The target is the SseB protein N-terminal domain-containing protein from Streptosporangium saharense.

Target sequence: MTSALFVPVRRGRIANSLRLFTTPGGERIVAAFTSSARLRFVLGVGHPWVRLAYPALRALIRELEVDRVVVDPVAMPIRRHHGRSVA

Starting minibinder sequence: MRRREQVNIPKVLLRYMTREVKRARSREEKVAVVAAYLAGYSPAEMADFLIRGLRGNGLDDLAEAVRQQARGGKGELSPEEVADILASL

Co-folded model of the target and the binder:
């Protein structure tokens, strides 16, 4: 319960950063998962993540202009046919 | 060109934690801040976080000193050690 959330990241030049998702309407969201299994189910095996306690996630969100946080999403509807399908 | 919400995670977290640690009135409260921010981290993960955060903030000499301190023996820091270092920044 007091465990950190599993938060998707993406690789950056210097350090990993939170992976943000953008809805078709332009809303920026952060996804967070209560288990790595839920993250892997939604985003795929091998998708990178970081463990962040709630206060840490909250601090990062203040820097990121995130409209909302979604915990344990069932799917990522903001990726339709191929947003960034090639790495 | 617009930046799209990228942050260096340990760099940013270190700044927030340092601010909160310095605002806390007692060492016990400072340690509680660290424990809350790094909940679920092992002592090795705490050391890695602090070193990466210091480097991300351009404090490479301090990051190296901390790495040597954590090397006393196992690349590990306790929440108390993290709090003391942050309070000194």
């Amino acid at each position: 319960m007091t465990s950190a959330l599993f938060v998707p990241v993406r690789r950056g030049r210097i350090a990993n950063s939170l992976r943000l998702f953008t809805t078709p309407g332009g809303e920026r969201i952060v996804a967070a998962f209560t288990s790595s299994a839920r993250l892997r189910f939604v985003l795929g095996v091998g998708h990178p993540w970081v463990r962040l306690a709630y206060p840490a996630l909250r601090a990062l969100i203040r820097e990121l202009e995130v409209d909302r946080v979604v915990v344990d999403p069932v799917a990522m509807p903001i990726r339709r046919h191929h947003g960034r399908s090639v790495a | 060109m617009r930046r799209r919400e990228q942050v260096n995670i340990p760099k940013v977290l270190l700044r927030y934690m340092t601010r909160e640690v310095k605002r806390a009135r007692s060492r016990e409260e400072k340690v509680a801040v660290v424990a809350a921010y790094l909940a679920g981290y092992s002592p090795a993960e705490m050391a890695d976080f602090l070193i990466r955060g210091l480097r991300g903030n351009g404090l490479d000499d301090l990051a190296e000193a901390v790495r040597q301190q954590a090397r006393g023996g196992k690349g590990e820091l306790s929440p108390e050690e993290v709090a003391d270092i942050l309070a000194s920044l």

All structures and outcomes here come from computed predictions of the interface, not from measurements.

## Trial 1

Problem: What does A39W+G40A+Y41Q, in the loop after the binder's second helix, do?

Solution: The modelled interaction gets weaker, so the starting design stays. Trp39 spreads over target Thr2, Ser3, Ala4 and Ala53, but binder positions 40 and 41 both lose their hydrogen bonds to target Arg51. Those losses may outweigh the added surface, though no single substitution can be blamed.

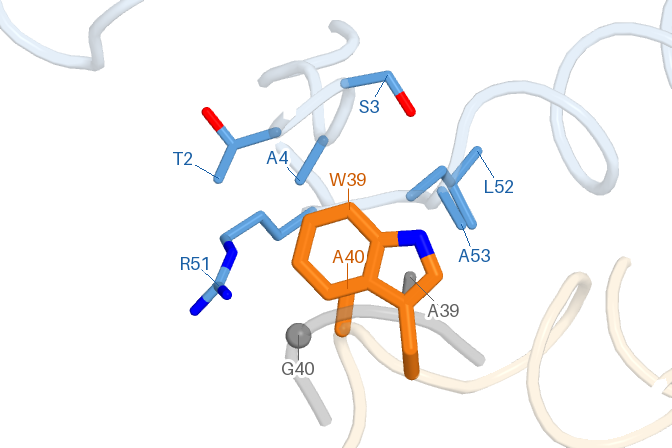
A39W and G40A near target Thr2 to Ala4 and Arg51 to Ala53, with old side chains gray, new ones orange and target residues blue. Throughout, dashed lines are the polar contacts of just the one model drawn; the text goes by what most predictions agree on, which may be fewer bonds.

## Trial 2

Problem: How does A39H+G40P fare in the same loop?

Solution: The pair is predicted to be advantageous and gives the best design so far. His39 rests against target Thr2, Ser3 and Ala53, where alanine made little contact. Pro40 meets target Ala4 and Ala53 while keeping the backbone hydrogen bond to Arg51. The gain plausibly comes from filling space without sacrificing that bond, and proline may also stiffen the loop.

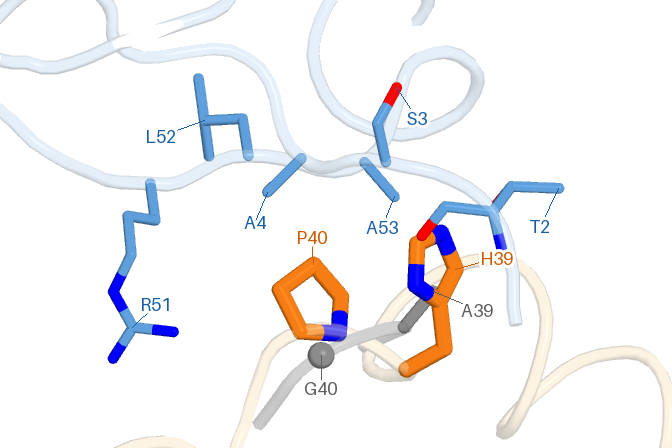
A39H and G40P beside target Thr2, Ser3, Ala4, Arg51 and Ala53.

## Trial 3

Problem: What follows from Y16H+E45W, in the binder's first and third helices?

Solution: The modelled interaction gets much weaker, and both substitutions are dropped. Tyr16 lay along target Ala59, Arg62 and Glu63, hydrogen bonding to the last, while Glu45 formed a salt bridge with target Arg51. Histidine has less reach and tryptophan has no charge, so either site could suffer. The variant cannot be placed reliably, leaving its contacts unknown.

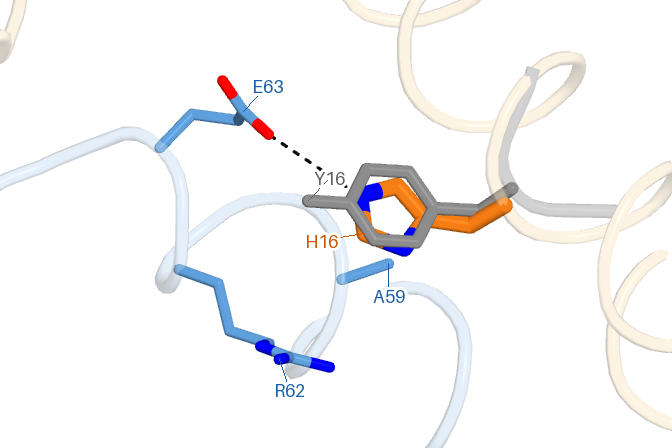
Y16H with target Ala59, Arg62 and Glu63.

## Trial 4

Problem: E5K reverses a charge in the binder's N-terminal loop. What happens?

Solution: It is predicted to be tolerated, but is not adopted. In the best design so far, Glu5 only grazes target residues such as Leu20, Arg28 and Leu64, as does lysine. Such loose contact may explain why charge matters little here.

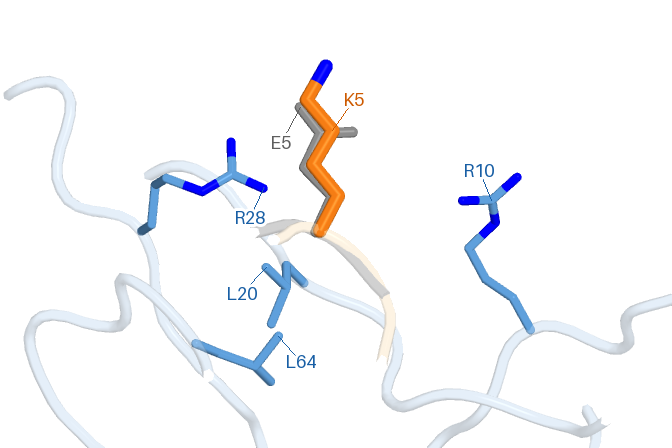
E5K near target Arg10, Leu20, Arg28 and Leu64.

## Trial 5

Problem: What is the effect of Q6H, one position further along?

Solution: The modelled interaction is essentially unchanged, and Gln6 stays. Glutamine sits against target Ser17, whereas histidine merely brushes it, suggesting that this contact alone contributes little.

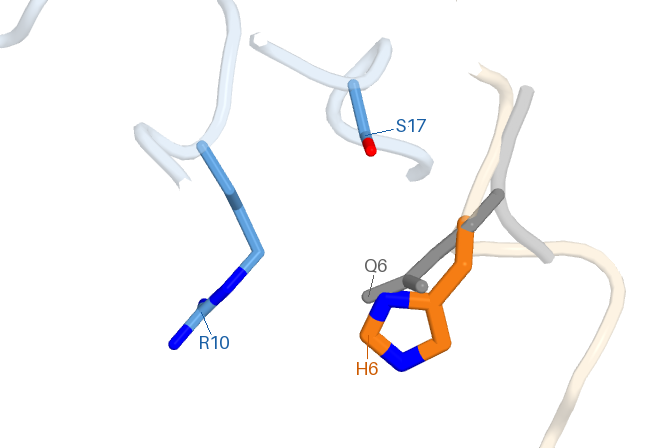
Q6H beside target Arg10 and Ser17.

## Trial 6

Problem: How does Q6H+K30R+E81D, spanning the N-terminal loop and the second and fifth helices, compare?

Solution: The modelled interaction gets stronger, and all three are carried forward. His6 lies against target Ser17 and hydrogen bonds to target Arg10, as an uncharged histidine ring can. Binder Val7 also gains a backbone hydrogen bond to target Ser17. Binder positions 30 and 81 make no lasting target contact before or after, so the contacts do not explain why Q6H behaves differently in their company.

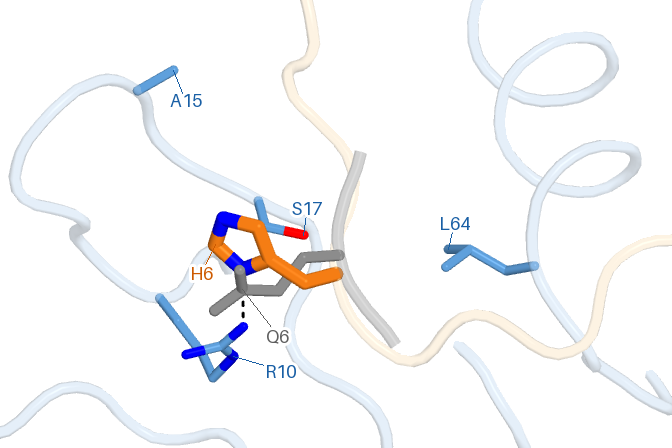
Q6H with target Arg10, Ala15, Ser17 and Leu64.

## Trial 7

Problem: Y41H exchanges one ring for another in the loop after the second helix. What results?

Solution: This is predicted to be severely damaging, so Tyr41 stays. Tyrosine hydrogen bonds to the backbone of target Arg51, which the shorter histidine scarcely reaches. Elsewhere, binder Val7 and Ile9 lose contacts with target Ser17, and binder Asn8 leaves target Ala15, although Val7 gains target Leu60. Tyr41 may therefore help seat the whole binder.

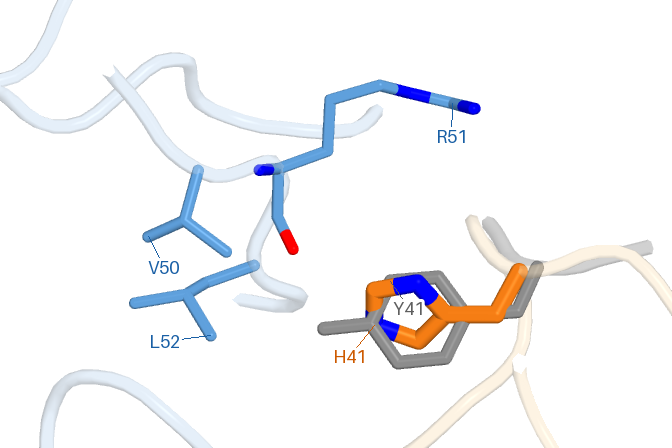
Y41H beside target Val50, Arg51 and Leu52.

## Trial 8

Problem: What do the hydrophobic substitutions I9V+L13I+A36L, in the first two helices, do?

Solution: They weaken the modelled interaction and are discarded. Val9 keeps isoleucine's contacts with target Asn16 and Leu60 but loses Ser17, and binder Val7 loses its backbone bond to that serine. Ile13 still meets target Ala56 and Leu60, while Leu36 remains peripheral. Shortening position 9 is a plausible cause, but is not tested alone.

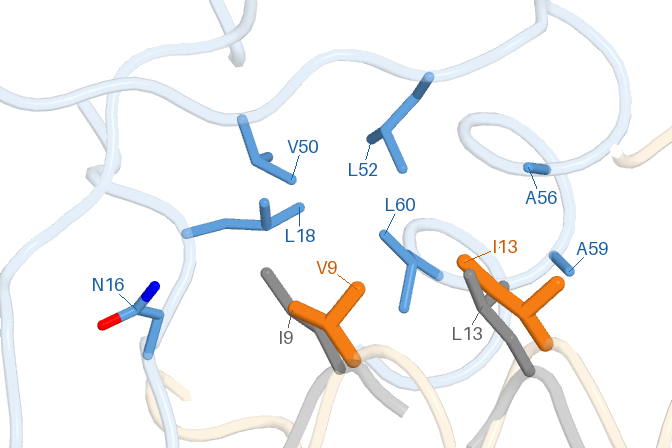
I9V and L13I near target Asn16, Leu18, Ala56 and Leu60.

## Trial 9

Problem: How does the design respond to R4E+E45F, in the N-terminal loop and third helix?

Solution: The modelled interaction becomes far weaker, and neither is kept. Binder position 4 trades a backbone hydrogen bond with target Arg28 for contact with target Arg19. Uncharged Phe45 cannot replace the salt bridge to target Arg51. Binder Val7 and Asn8 also lose their links to target Ser17 and Ala15, respectively. Either substitution could be responsible.

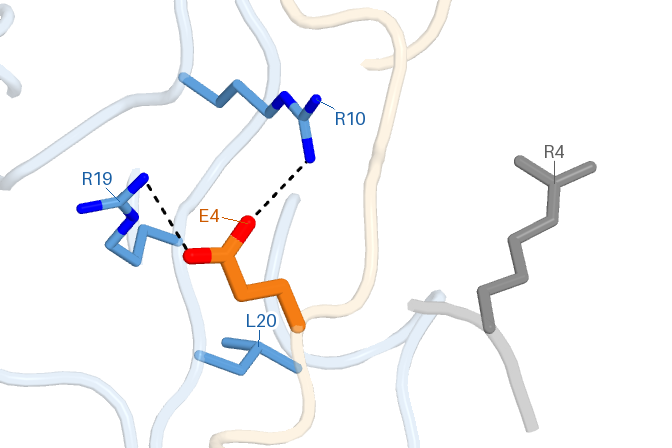
R4E near target Arg10, Arg19 and Leu20, with the old binder overlaid on the new pose.

## Trial 10

Problem: What comes of E5D+H6Q+Y37F, in the N-terminal loop and second helix?

Solution: The set is predicted to be damaging and is left behind. Asp5 preserves the salt bridge that Glu5 now makes with target Arg28, and Phe37 covers target Pro55 and Ala56 as tyrosine did. However, Gln6 lacks histidine's hydrogen bond to target Arg10, and binder Arg4, Val7 and Tyr16 lose hydrogen bonds too. The thinner polar network may account for the decline.

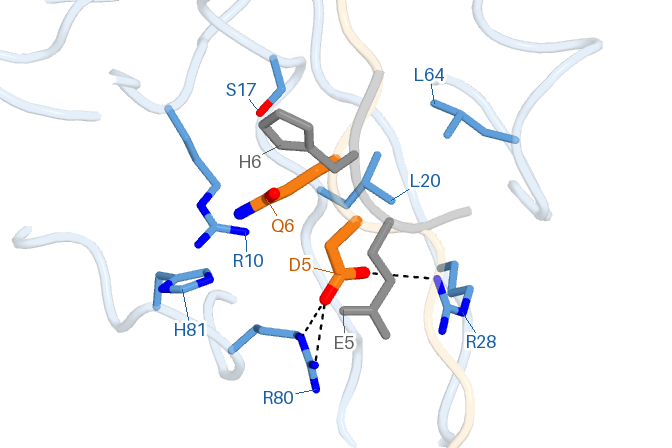
E5D and H6Q near target Arg10, Ser17, Leu20 and Arg28.

## Trial 11

Problem: N8D+H39P alters two binder loops. What is the outcome?

Solution: The modelled interaction holds about level, so the best design so far stands. Asp8 touches target Ala15 as asparagine did. Pro39 gives up a hydrogen bond to the backbone of target Thr2 but nestles against Ala4 and Arg51 to Ala53. Binder Tyr37 gains a backbone bond with target Ala53, while binder Arg15 loses its salt bridge to target Glu63. Gains and losses appear to cancel.

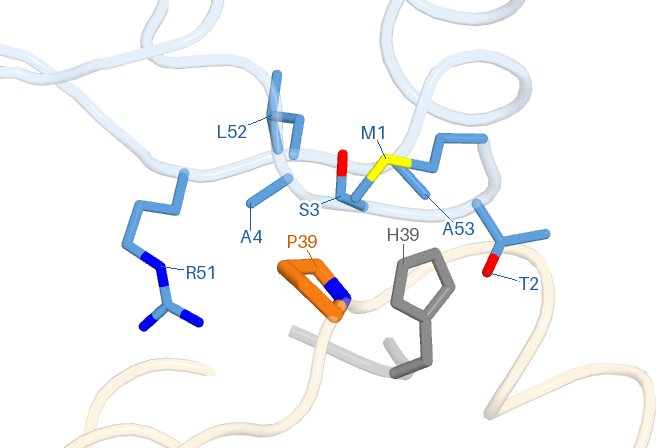
H39P beside target Met1 to Ala4 and Arg51 to Ala53.

## Trial 12

Problem: What does E5D do by itself in the N-terminal loop?

Solution: It is predicted to be advantageous and joins the best design so far. Asp5 retains the salt bridge to target Arg28 and adds a backbone hydrogen bond to target Arg10, although binder His39 loses its bond to target Thr2. The shorter acid may let the loop settle closer. This suggests that trial 10's decline involves the accompanying substitutions.

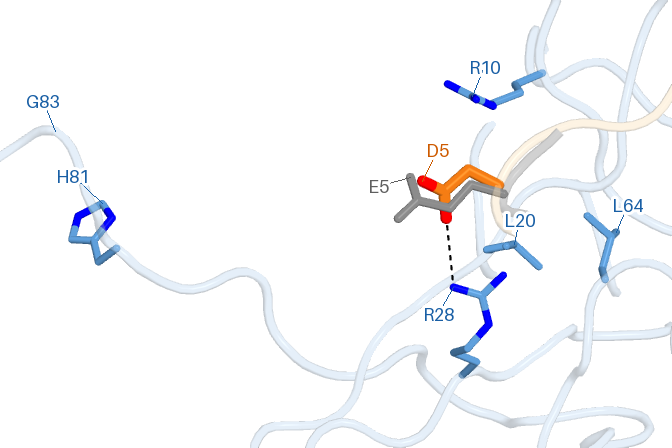
E5D with target Arg10, Leu20, Arg28 and Leu64.

## Trial 13

Problem: How does Y41H+R71K+E76K, affecting two loops and the fourth helix, fare?

Solution: A weaker modelled interaction rules it out. His41 loses tyrosine's bond to the backbone of target Arg51. The hydrogen bonds from binder Pro40 to that arginine and from binder His6 to target Arg10 also disappear. Binder positions 71 and 76 have no stable target contact, so Y41H is the likely cause, consistent with trial 7.

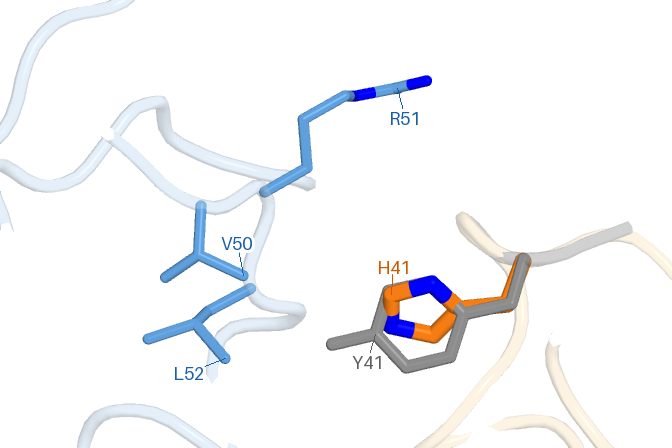
Y41H near target Val50, Arg51 and Leu52.

## Trial 14

Problem: A36E puts an acid on the binder's second helix. What follows?

Solution: The substitution is predicted to be tolerated, with no gain to carry forward. Alanine and glutamate both just skim target Ala53 and Pro55, so the new charge probably remains in solvent.

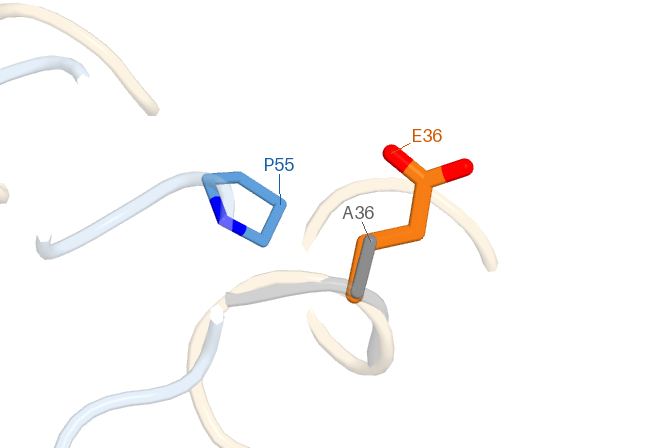
A36E beside target Pro55.

## Trial 15

Problem: What is the effect of V7A, shortly before the binder's first helix?

Solution: The modelled interaction weakens sharply, and Val7 is retained. Valine presses against target Leu64 and makes a backbone hydrogen bond to target Ser17, while alanine hardly engages either. Binder Arg4 also loses its hydrogen bond to target Arg28, and Asp5 and His6 lose theirs to target Arg10. Valine's branched, nonpolar side chain seems to anchor the loop.

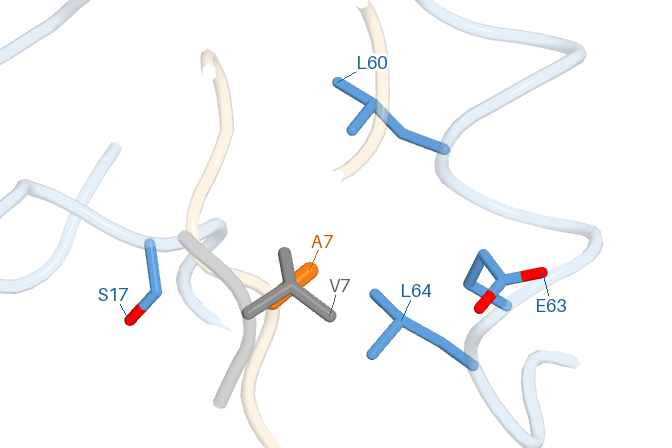
V7A with target Ser17, Leu60, Glu63 and Leu64.

## Trial 16

Problem: What happens with S26T+Y41H, in the loops flanking the second helix?

Solution: The pair is predicted to be damaging and is not adopted. Neither serine nor threonine at binder position 26 engages the target consistently. Binder positions 40 and 41 again lose their hydrogen bonds to target Arg51, and His6 its bond to target Arg10, pointing to the missing tyrosine.

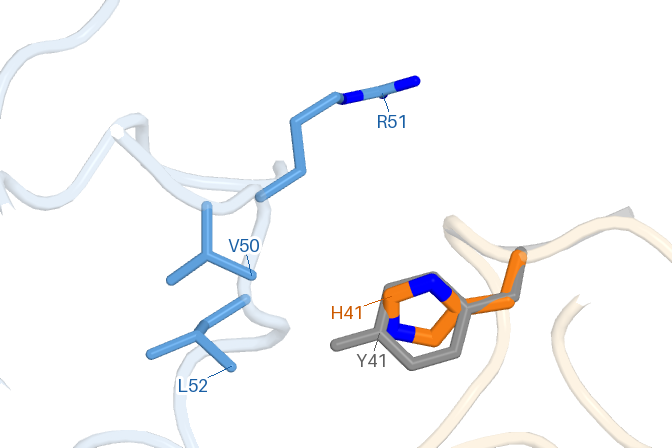
Y41H alongside target Val50, Arg51 and Leu52.

## Trial 17

Problem: How does I51V, in the binder's third helix, compare?

Solution: The modelled interaction stays much the same, and the binder keeps Ile51. Neither side chain makes lasting contact with the target, which probably explains the indifference.

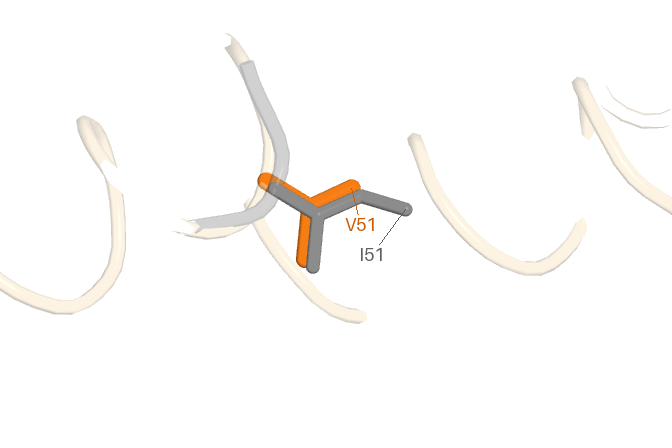
I51V, with no target residue near enough to be drawn.

## What the target wants

The best design overall carries E5D+Q6H+K30R+A39H+G40P+E81D. Its interface is confidently predicted, and its modelled interaction is far stronger than the starting design's.

Final sequence: MRRRDHVNIPKVLLRYMTREVKRARSREERVAVVAAYLHPYSPAEMADFLIRGLRGNGLDDLAEAVRQQARGGKGELSPEDVADILASL

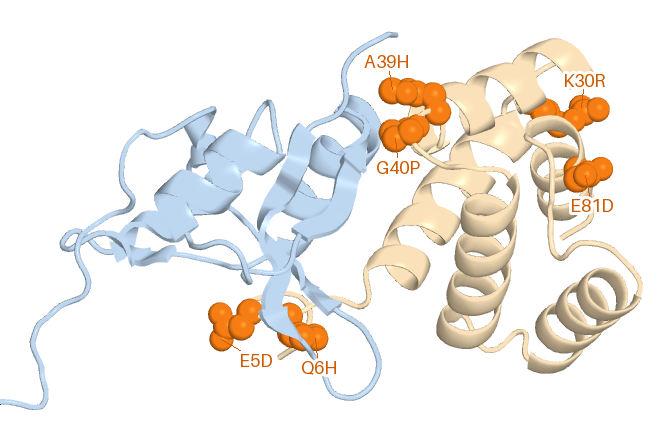
The final complex, with the target pale blue, the binder pale orange and side chains that differ from the start as orange spheres.

In the binder's N-terminal loop, the predictions favor a hydrophobic anchor beside hydrogen-bonding residues. Val7 engages target Leu64 and Ser17, a short acid at position 5 pairs with target Arg28, and His6 bonds to target Arg10, though Q6H helps only in combination.

Along the first helix, they favor keeping nonpolar Ile9, Val12 and Leu13 around target Leu60, with Arg15 and Tyr16 as polar partners for target Glu63. In the second helix, aromatic Tyr37 covers target Pro55 and Ala56. These preferences rest on contacts and combined substitutions, not isolated tests.

Around target Arg51 and Ala53, they favor binder His39 and Pro40 together, tyrosine at 41 to reach the target backbone, and an acid at 45 for the salt bridge.

The clearest substitutions to avoid are V7A and Y41H, each predicted to be very damaging alone. Aromatic replacements for binder Glu45 are also suspect, although both come with another substitution.